User: What does the starting design look like, and how does it sit on its target, a DUF2187 domain-containing protein from Vagococcus coleopterorum?

Target sequence: MTYMKPDDITIGSTYDCSSPILKESFYGIVEKVYDNAALLVLTEVDDIDKTRAEELNNRMIVPLNRFDRLIASAVVEEETKTEEDA

Starting minibinder: NEDEEELKEIIENYSNEEVIKFLEKYAKKKFGMDFKEFGKLLARELGYSEEDAKIVGENIGPEFIEFLVEVDRDKLLKILKEIIKKYQ

Predicted structure:
């Protein structure tokens, strides 16, 4: 059972999220974390939503309860091998 | 009309800090709202659900407005025009 919490949100990581502002779910990199929401830079947006995402400059504030799952951890500059599997 | 032209001039041409200060006064004077209430209203007009707009307004309201001023003044202006129509 996977469940996202505020403490699990990492700046620089990519998450699968939803919002009523867009029709489909999307991916975004977390740029800033607030108490109950985070600022995302949108990286993967369904074609139906691309125009609306561009109107938002591909940046959007998303409540943390709409984070679904981690897609990719923050990019490290080197050694990249010990992602947490456990 | 003239209010909308003045609003457009301010939103499009003033510095971030000047626009933010203007909007705080404008929200109070025009709508009787503090900045958190106004931030919630802006989020609703942007398309946030009622639940999400509450989170944005109560937890990051002033910062949400600052975000809009920094990255999307054109959208901010459109939203303000819609709100003015509703609150005439």
């Amino acid at each position: 059972m996977t469940y996202m919490k505020p403490d699990d949100i990492t700046i620089g990581s990519t998450y699968d999220c939803s919002s009523p502002i867009l029709k489909e779910s999307f991916y975004g990199i977390v740029e800033k974390v607030y108490d109950n929401a985070a600022l995302l830079v949108l990286t993967e947006v369904d074609d139906i939503d691309k125009t609306r995402a561009e109107e938002l400059n591909n940046r959007m504030i998303v409540p943390l309860n709409r984070f679904d799952r981690l897609i990719a951890s923050a990019v490290v500059e080197e050694e990249t091998k010990t992602e947490e599997d456990a | 009309n003239e209010d909308e032209e003045e609003l457009k001039e301010i939103i499009e041409n003033y510095s971030n800090e000047e626009v933010i200060k203007f909007l705080e006064k404008y929200a109070k004077k025009k709508f009787g709202m503090d900045f958190k209430e106004f931030g919630k209203l802006l989020a609703r007009e942007l398309g946030y659900s009622e639940e999400d707009a509450k989170i944005v307004g109560e937890n990051i309201g002033p910062e949400f407005i600052e975000f809009l001023v920094e990255v999307d003044r054109d959208k901010l202006l459109k939203i303000l025009k819609e709100i003015i129509k509703k609150y005439q």

Advisor: The 88-residue binder lays helices 4 and 5 across the target's strands. Binder Y48, I60, F64 and F67 gather around target I61, while binder E63 rests on target Y34. Toward the edges, binder D52 forms a salt bridge with target R66, binder N59 hydrogen-bonds to target N36, and binder K75 lies near target R52.

All structures and binding outcomes here are computer predictions, not measurements. Each candidate is compared with the parent, the best design up to that point.

User: What does K75E do?

Advisor: It is predicted to stabilize the complex and becomes the parent. In helix 6, the lysine faces the like charge of target R52. Glutamate forms a salt bridge there and also touches target L56. That gain probably outweighs its closeness to target E55 and the loss of binder N59's hydrogen bond to target N36.

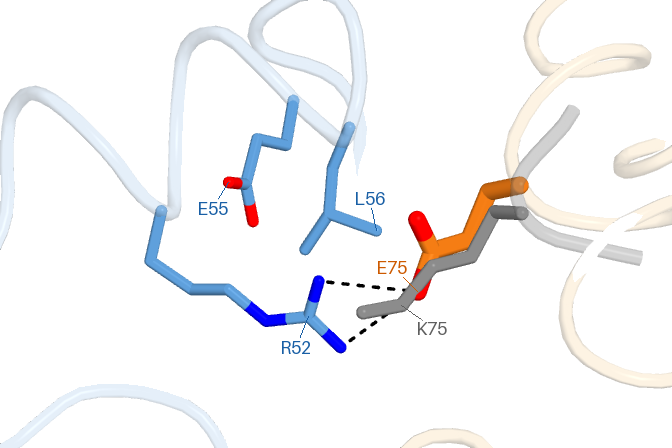
K75E beside target R52, E55 and L56, with the old side chain gray, the new one orange and target residues blue. Here and below, any dashes link polar atoms that lie close in one sampled model; the discussion ignores those that don't recur across predictions.

User: And Y48F?

Advisor: This mutation is computed to be strongly unfavorable, and the candidate cannot be placed reliably on the target. The parent's loop tyrosine leans on target I21 and hydrogen-bonds to the backbone of target I61. Phenylalanine keeps the ring but lacks the hydroxyl, which suggests that this polar group anchors the loop.

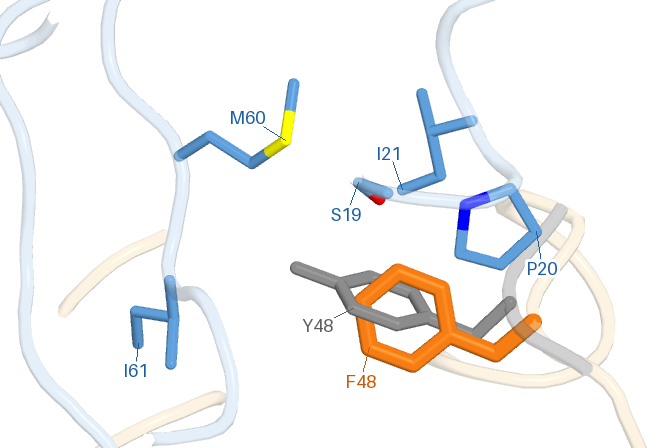
Y48F laid onto the parent's pose, near target P20, I21 and I61.

User: How about S49N+D52E+V71P?

Advisor: The combination is predicted to destabilize the complex severely, leaving the binding mode uncertain. In the parent, S49 grazes target P20 and R66, D52 pairs with that arginine, and V71 makes a backbone hydrogen bond to target N57. A longer acid could fit poorly, and proline could distort helix 5, but the effects cannot be separated.

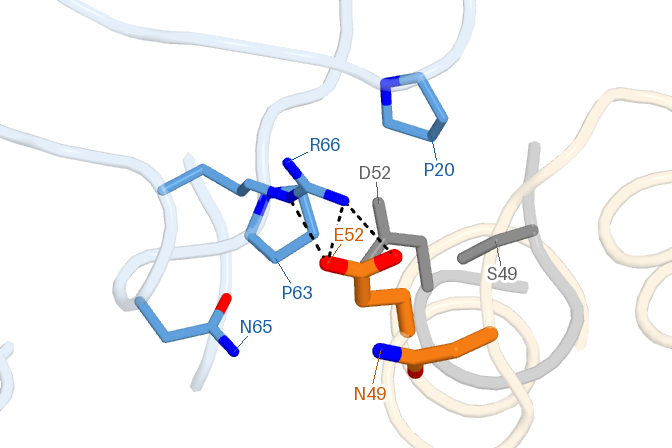
D52E and S49N near target P20, P63 and R66.

User: What happens with G47Y?

Advisor: It is computed to be highly unfavorable, with no dependable docking arrangement. The binder's loop glycine only brushes target P20 and I21. Tyrosine may be too bulky there, or the loop may need a backbone shape that glycine adopts more easily.

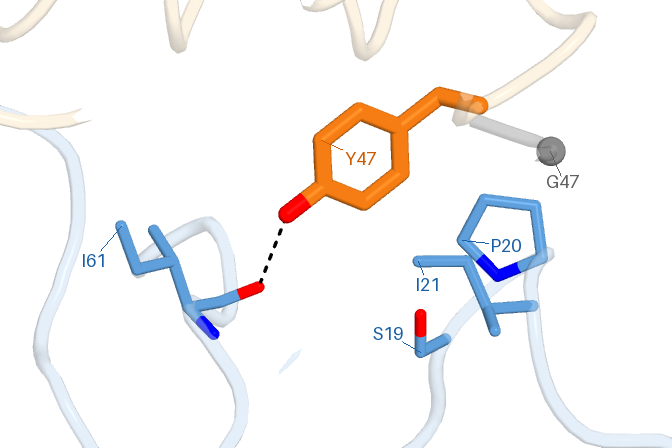
G47Y near target S19, P20, I21 and I61.

User: What about S49F?

Advisor: The prediction is that it destabilizes the complex, so the parent stays. Serine makes glancing contact with target P20 and R66, whereas phenylalanine sits against P20. The contacts alone don't explain the loss, though this loop position may suit a small polar residue.

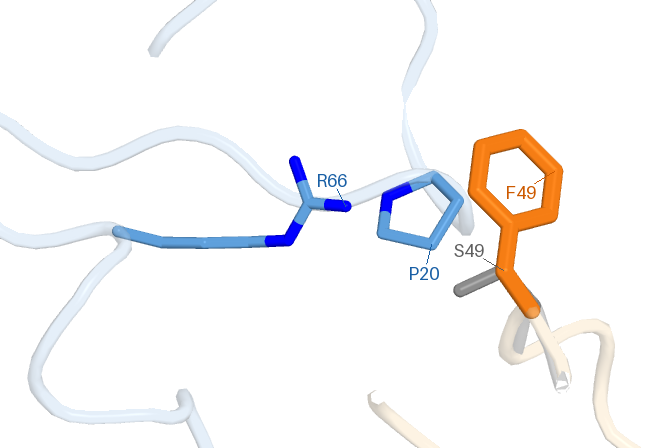
S49F beside target P20 and R66.

User: How does D72Q fare?

Advisor: D72Q is computed to be favorable and is carried forward. Aspartate, in the loop after helix 5, simply rests against target L56. Glutamine keeps that contact and adds hydrogen bonds to the backbone of target L56 and R59. Its longer reach and its amide, which can donate to backbone carbonyls, probably explain the gain.

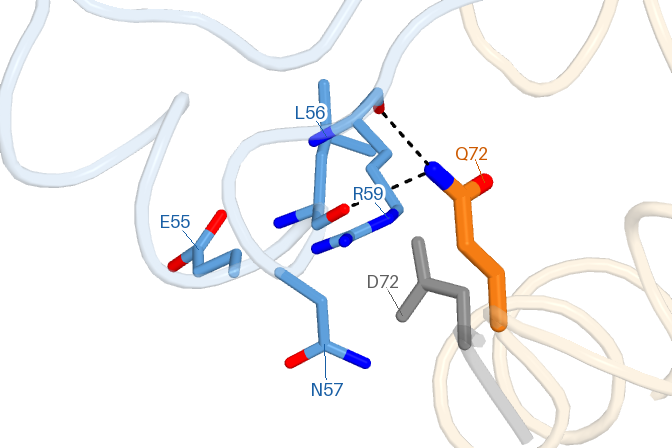
D72Q among target E55, L56, N57 and R59.

User: And E63Q?

Advisor: It is computed to be roughly neutral and is not adopted. Both side chains lie against target Y34 from helix 5, so the negative charge seems to add little.

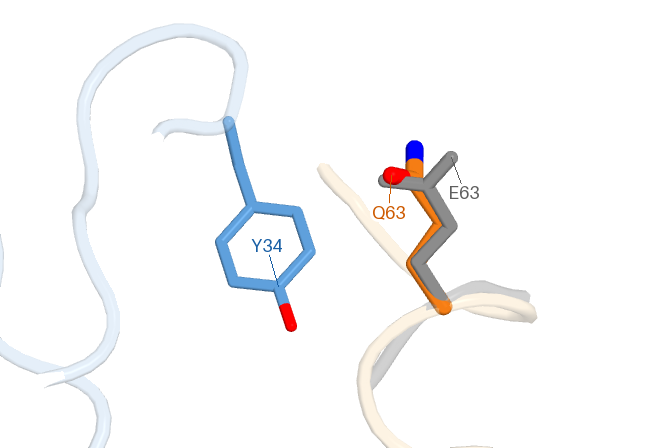
E63Q next to target Y34.

User: What does I60L do?

Advisor: This swap is predicted to stabilize the complex, giving a new parent. Either residue contacts target Y34 and I61, so the partners don't explain the gain. Leucine may fit the space more snugly, or its greater helix-forming tendency may help helix 4.

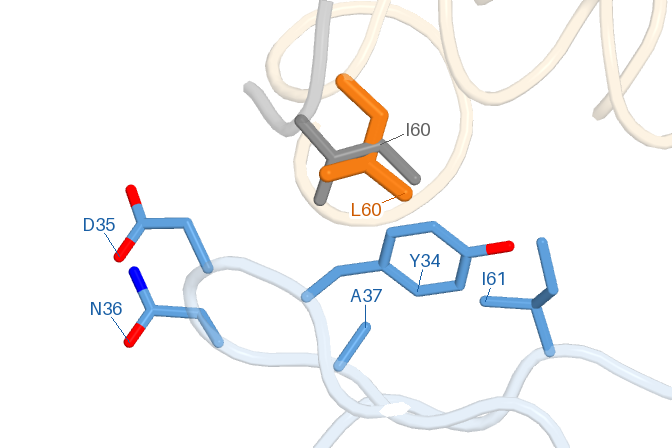
I60L near target Y34, A37 and I61.

User: How about L46P+G47R+D52W?

Advisor: Together they are computed to be very unfavorable, and the binder's placement becomes unreliable. The parent's L46 makes a backbone hydrogen bond to target R52, G47 skims target P20 and I21, and D52 pairs with target R66. Proline could disturb helix 3, arginine could crowd the loop, and tryptophan cannot form the salt bridge. Any of these might be responsible.

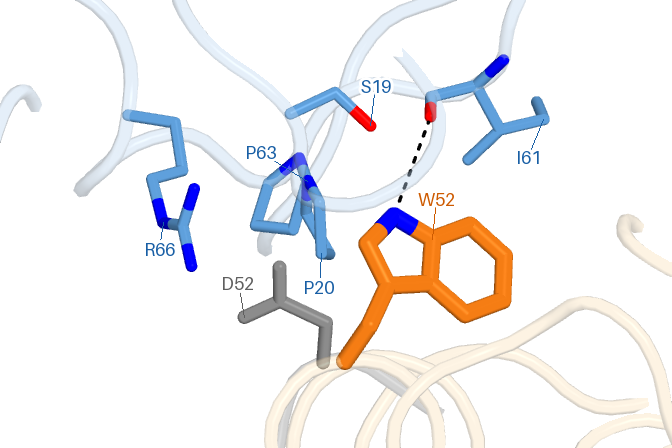
D52W near target P20, P63 and R66.

User: What happens with E75K?

Advisor: The reversal is predicted to destabilize the complex. The binder loses its salt bridge to target R52 and its contact with target L56, and positive charges face each other again. This agrees with the result for K75E.

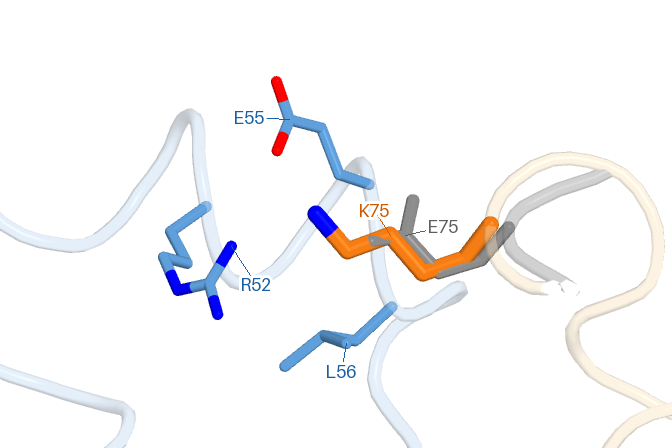
E75K beside target R52, E55 and L56.

User: And E75F?

Advisor: It is computed to be unfavorable, so glutamate stays. Phenylalanine still touches target L56 and avoids the like charge of target E55, but it cannot form a salt bridge with target R52. Taken with lysine, this suggests that the charge pair matters more than nonpolar contact here.

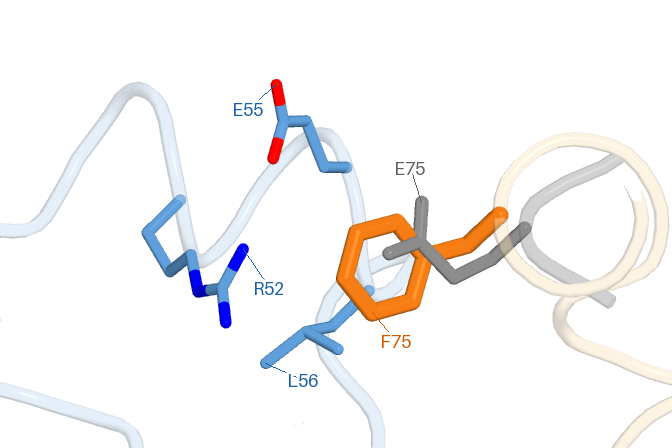
E75F beside target R52, E55 and L56.

User: What about E63K?

Advisor: Predicted stability is essentially unchanged, and the parent is retained. Lysine lies against target Y34 just as glutamate and glutamine do. The contact probably relies on the carbon chain they share, whatever the charge at its tip.

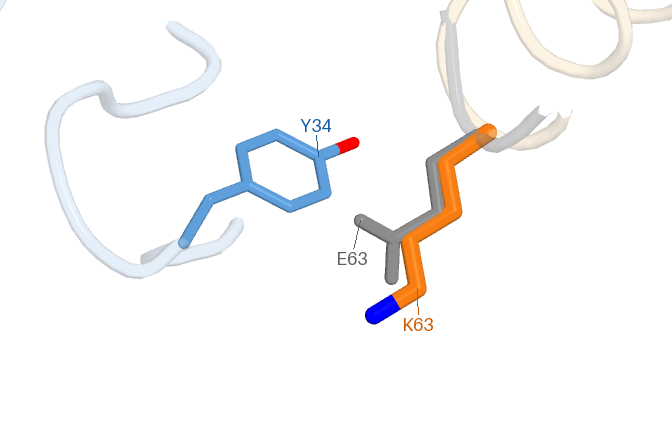
E63K next to target Y34.

User: How does F67R fare?

Advisor: F67R is predicted to destabilize the complex. From helix 5, phenylalanine covers target L39, R59 and I61. Arginine keeps only the I61 contact of these, gains a hydrogen bond to target Y34 and approaches the like charge of target K32. Lost packing, repulsion or both could be the cause.

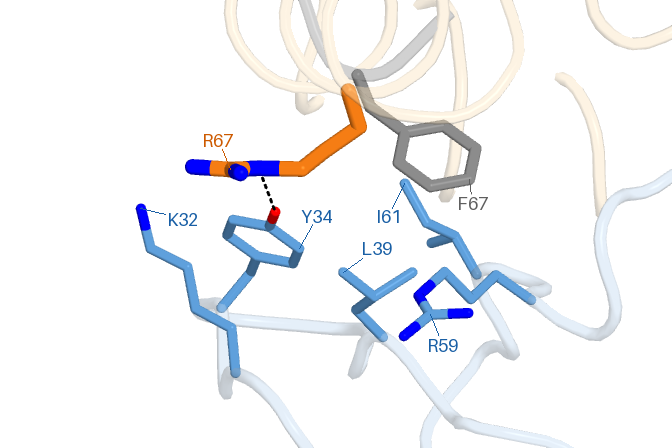
F67R among target K32, Y34, L39, R59 and I61.

User: And F67E?

Advisor: The computed effect is unfavorable, and the parent stands. Glutamate forms a salt bridge with target K32 and touches target I61, yet it too gives up target L39 and R59. Since both charges lose out, the missing ring and its packing are the likelier explanation.

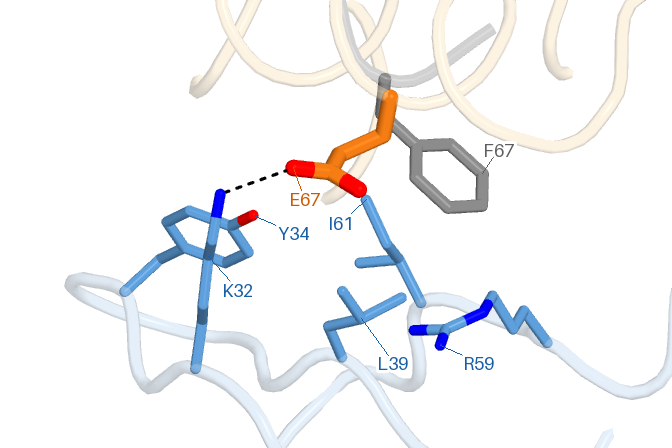
F67E among target K32, Y34, L39, R59 and I61.

User: What does D52L+V56A+L60S do?

Advisor: It is predicted to destabilize the complex greatly, with no trustworthy bound arrangement. All of these lie in helix 4, where the parent's D52 pairs with target R66, V56 contacts target I61 and P63, and L60 meets target Y34 and I61. The candidate removes the acid and shrinks the nonpolar face at once, so no single mutation can be blamed.

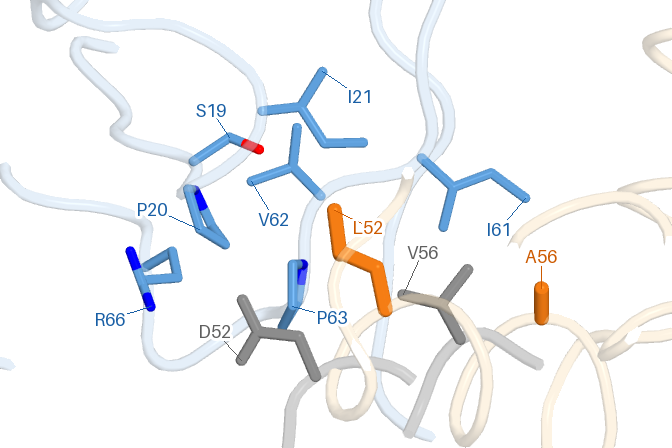
D52L and V56A near target I61, P63 and R66.

User: How about D52T?

Advisor: It is computed to be strongly unfavorable, and the binder no longer has a well-defined position. Aspartate sits against target P63 and forms the salt bridge to target R66. Threonine is similar in size but uncharged and branched, so lost charge or poor fit could matter. The earlier candidate containing D52E keeps the charge and also fares badly, though its other mutations cloud the comparison.

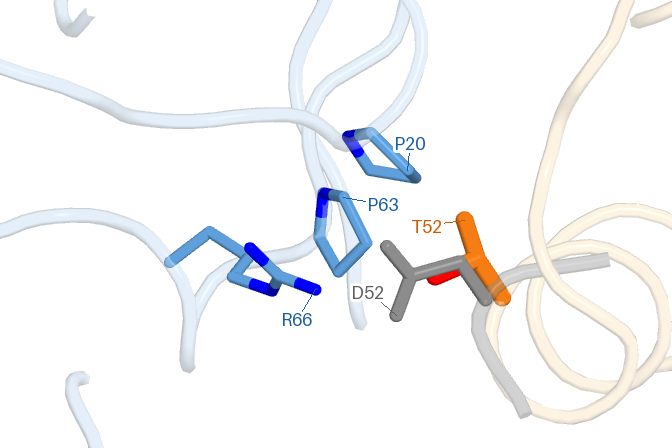
D52T near target P20, P63 and R66.

User: What happens with L46M+E63Q+F67Y?

Advisor: This set is predicted to stabilize the complex and becomes the parent. Binder M46 keeps the backbone hydrogen bond to target R52, and Q63 stays against target Y34. Binder Y67 retains ring contact with target L39 and I61, while trading packing against target R59 for a hydrogen bond to its backbone. That bond is a plausible contributor, and E63Q alone is neutral in an earlier parent, but neither F67Y nor L46M is tested separately.

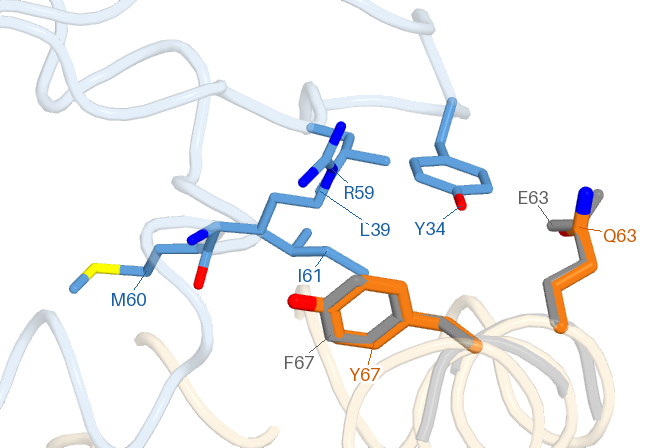
F67Y and E63Q near target Y34, L39, R59 and I61.

User: Which design is best overall?

Advisor: It is that last parent, which carries L46M+I60L+E63Q+F67Y+D72Q+K75E. Its predicted binding is far better than the starting design's, and its interface is modelled with confidence.

Final sequence: NEDEEELKEIIENYSNEEVIKFLEKYAKKKFGMDFKEFGKLLAREMGYSEEDAKIVGENLGPQFIEYLVEVQRDELLKILKEIIKKYQ

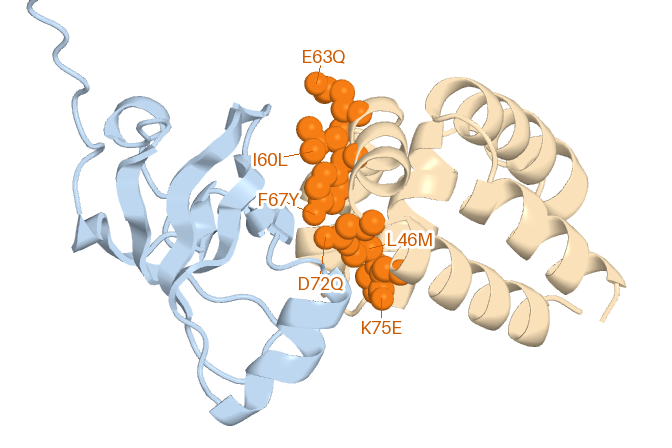
The final complex, with the target pale blue, the binder pale orange and side chains that differ from the start as orange spheres.

User: So what does this target want from a binder?

Advisor: The predictions favor a nonpolar center around target I61, supplied by binder V56, L60, F64 and an aromatic ring at 67 that also reaches target L39. Leucine does better than isoleucine at 60, while V56 and F64 are never tested individually.

Around that center, they favor polar groups that meet the target's backbone: tyrosine at binder 48 for target I61, glutamine at 72 for target L56 and R59, and possibly tyrosine at 67 for target R59. They also favor acids opposite the target's arginines, with binder D52 facing R66 and binder E75 facing R52. Binder position 63 accepts glutamate, glutamine or lysine against target Y34.

The changes to avoid, by these predictions, are removing the hydroxyl of binder Y48, replacing D52 with threonine, putting bulky rings at 47 or 49, and giving up the acid at 75. A charged residue in place of the ring at 67 is also disfavored, even when it gains a salt bridge.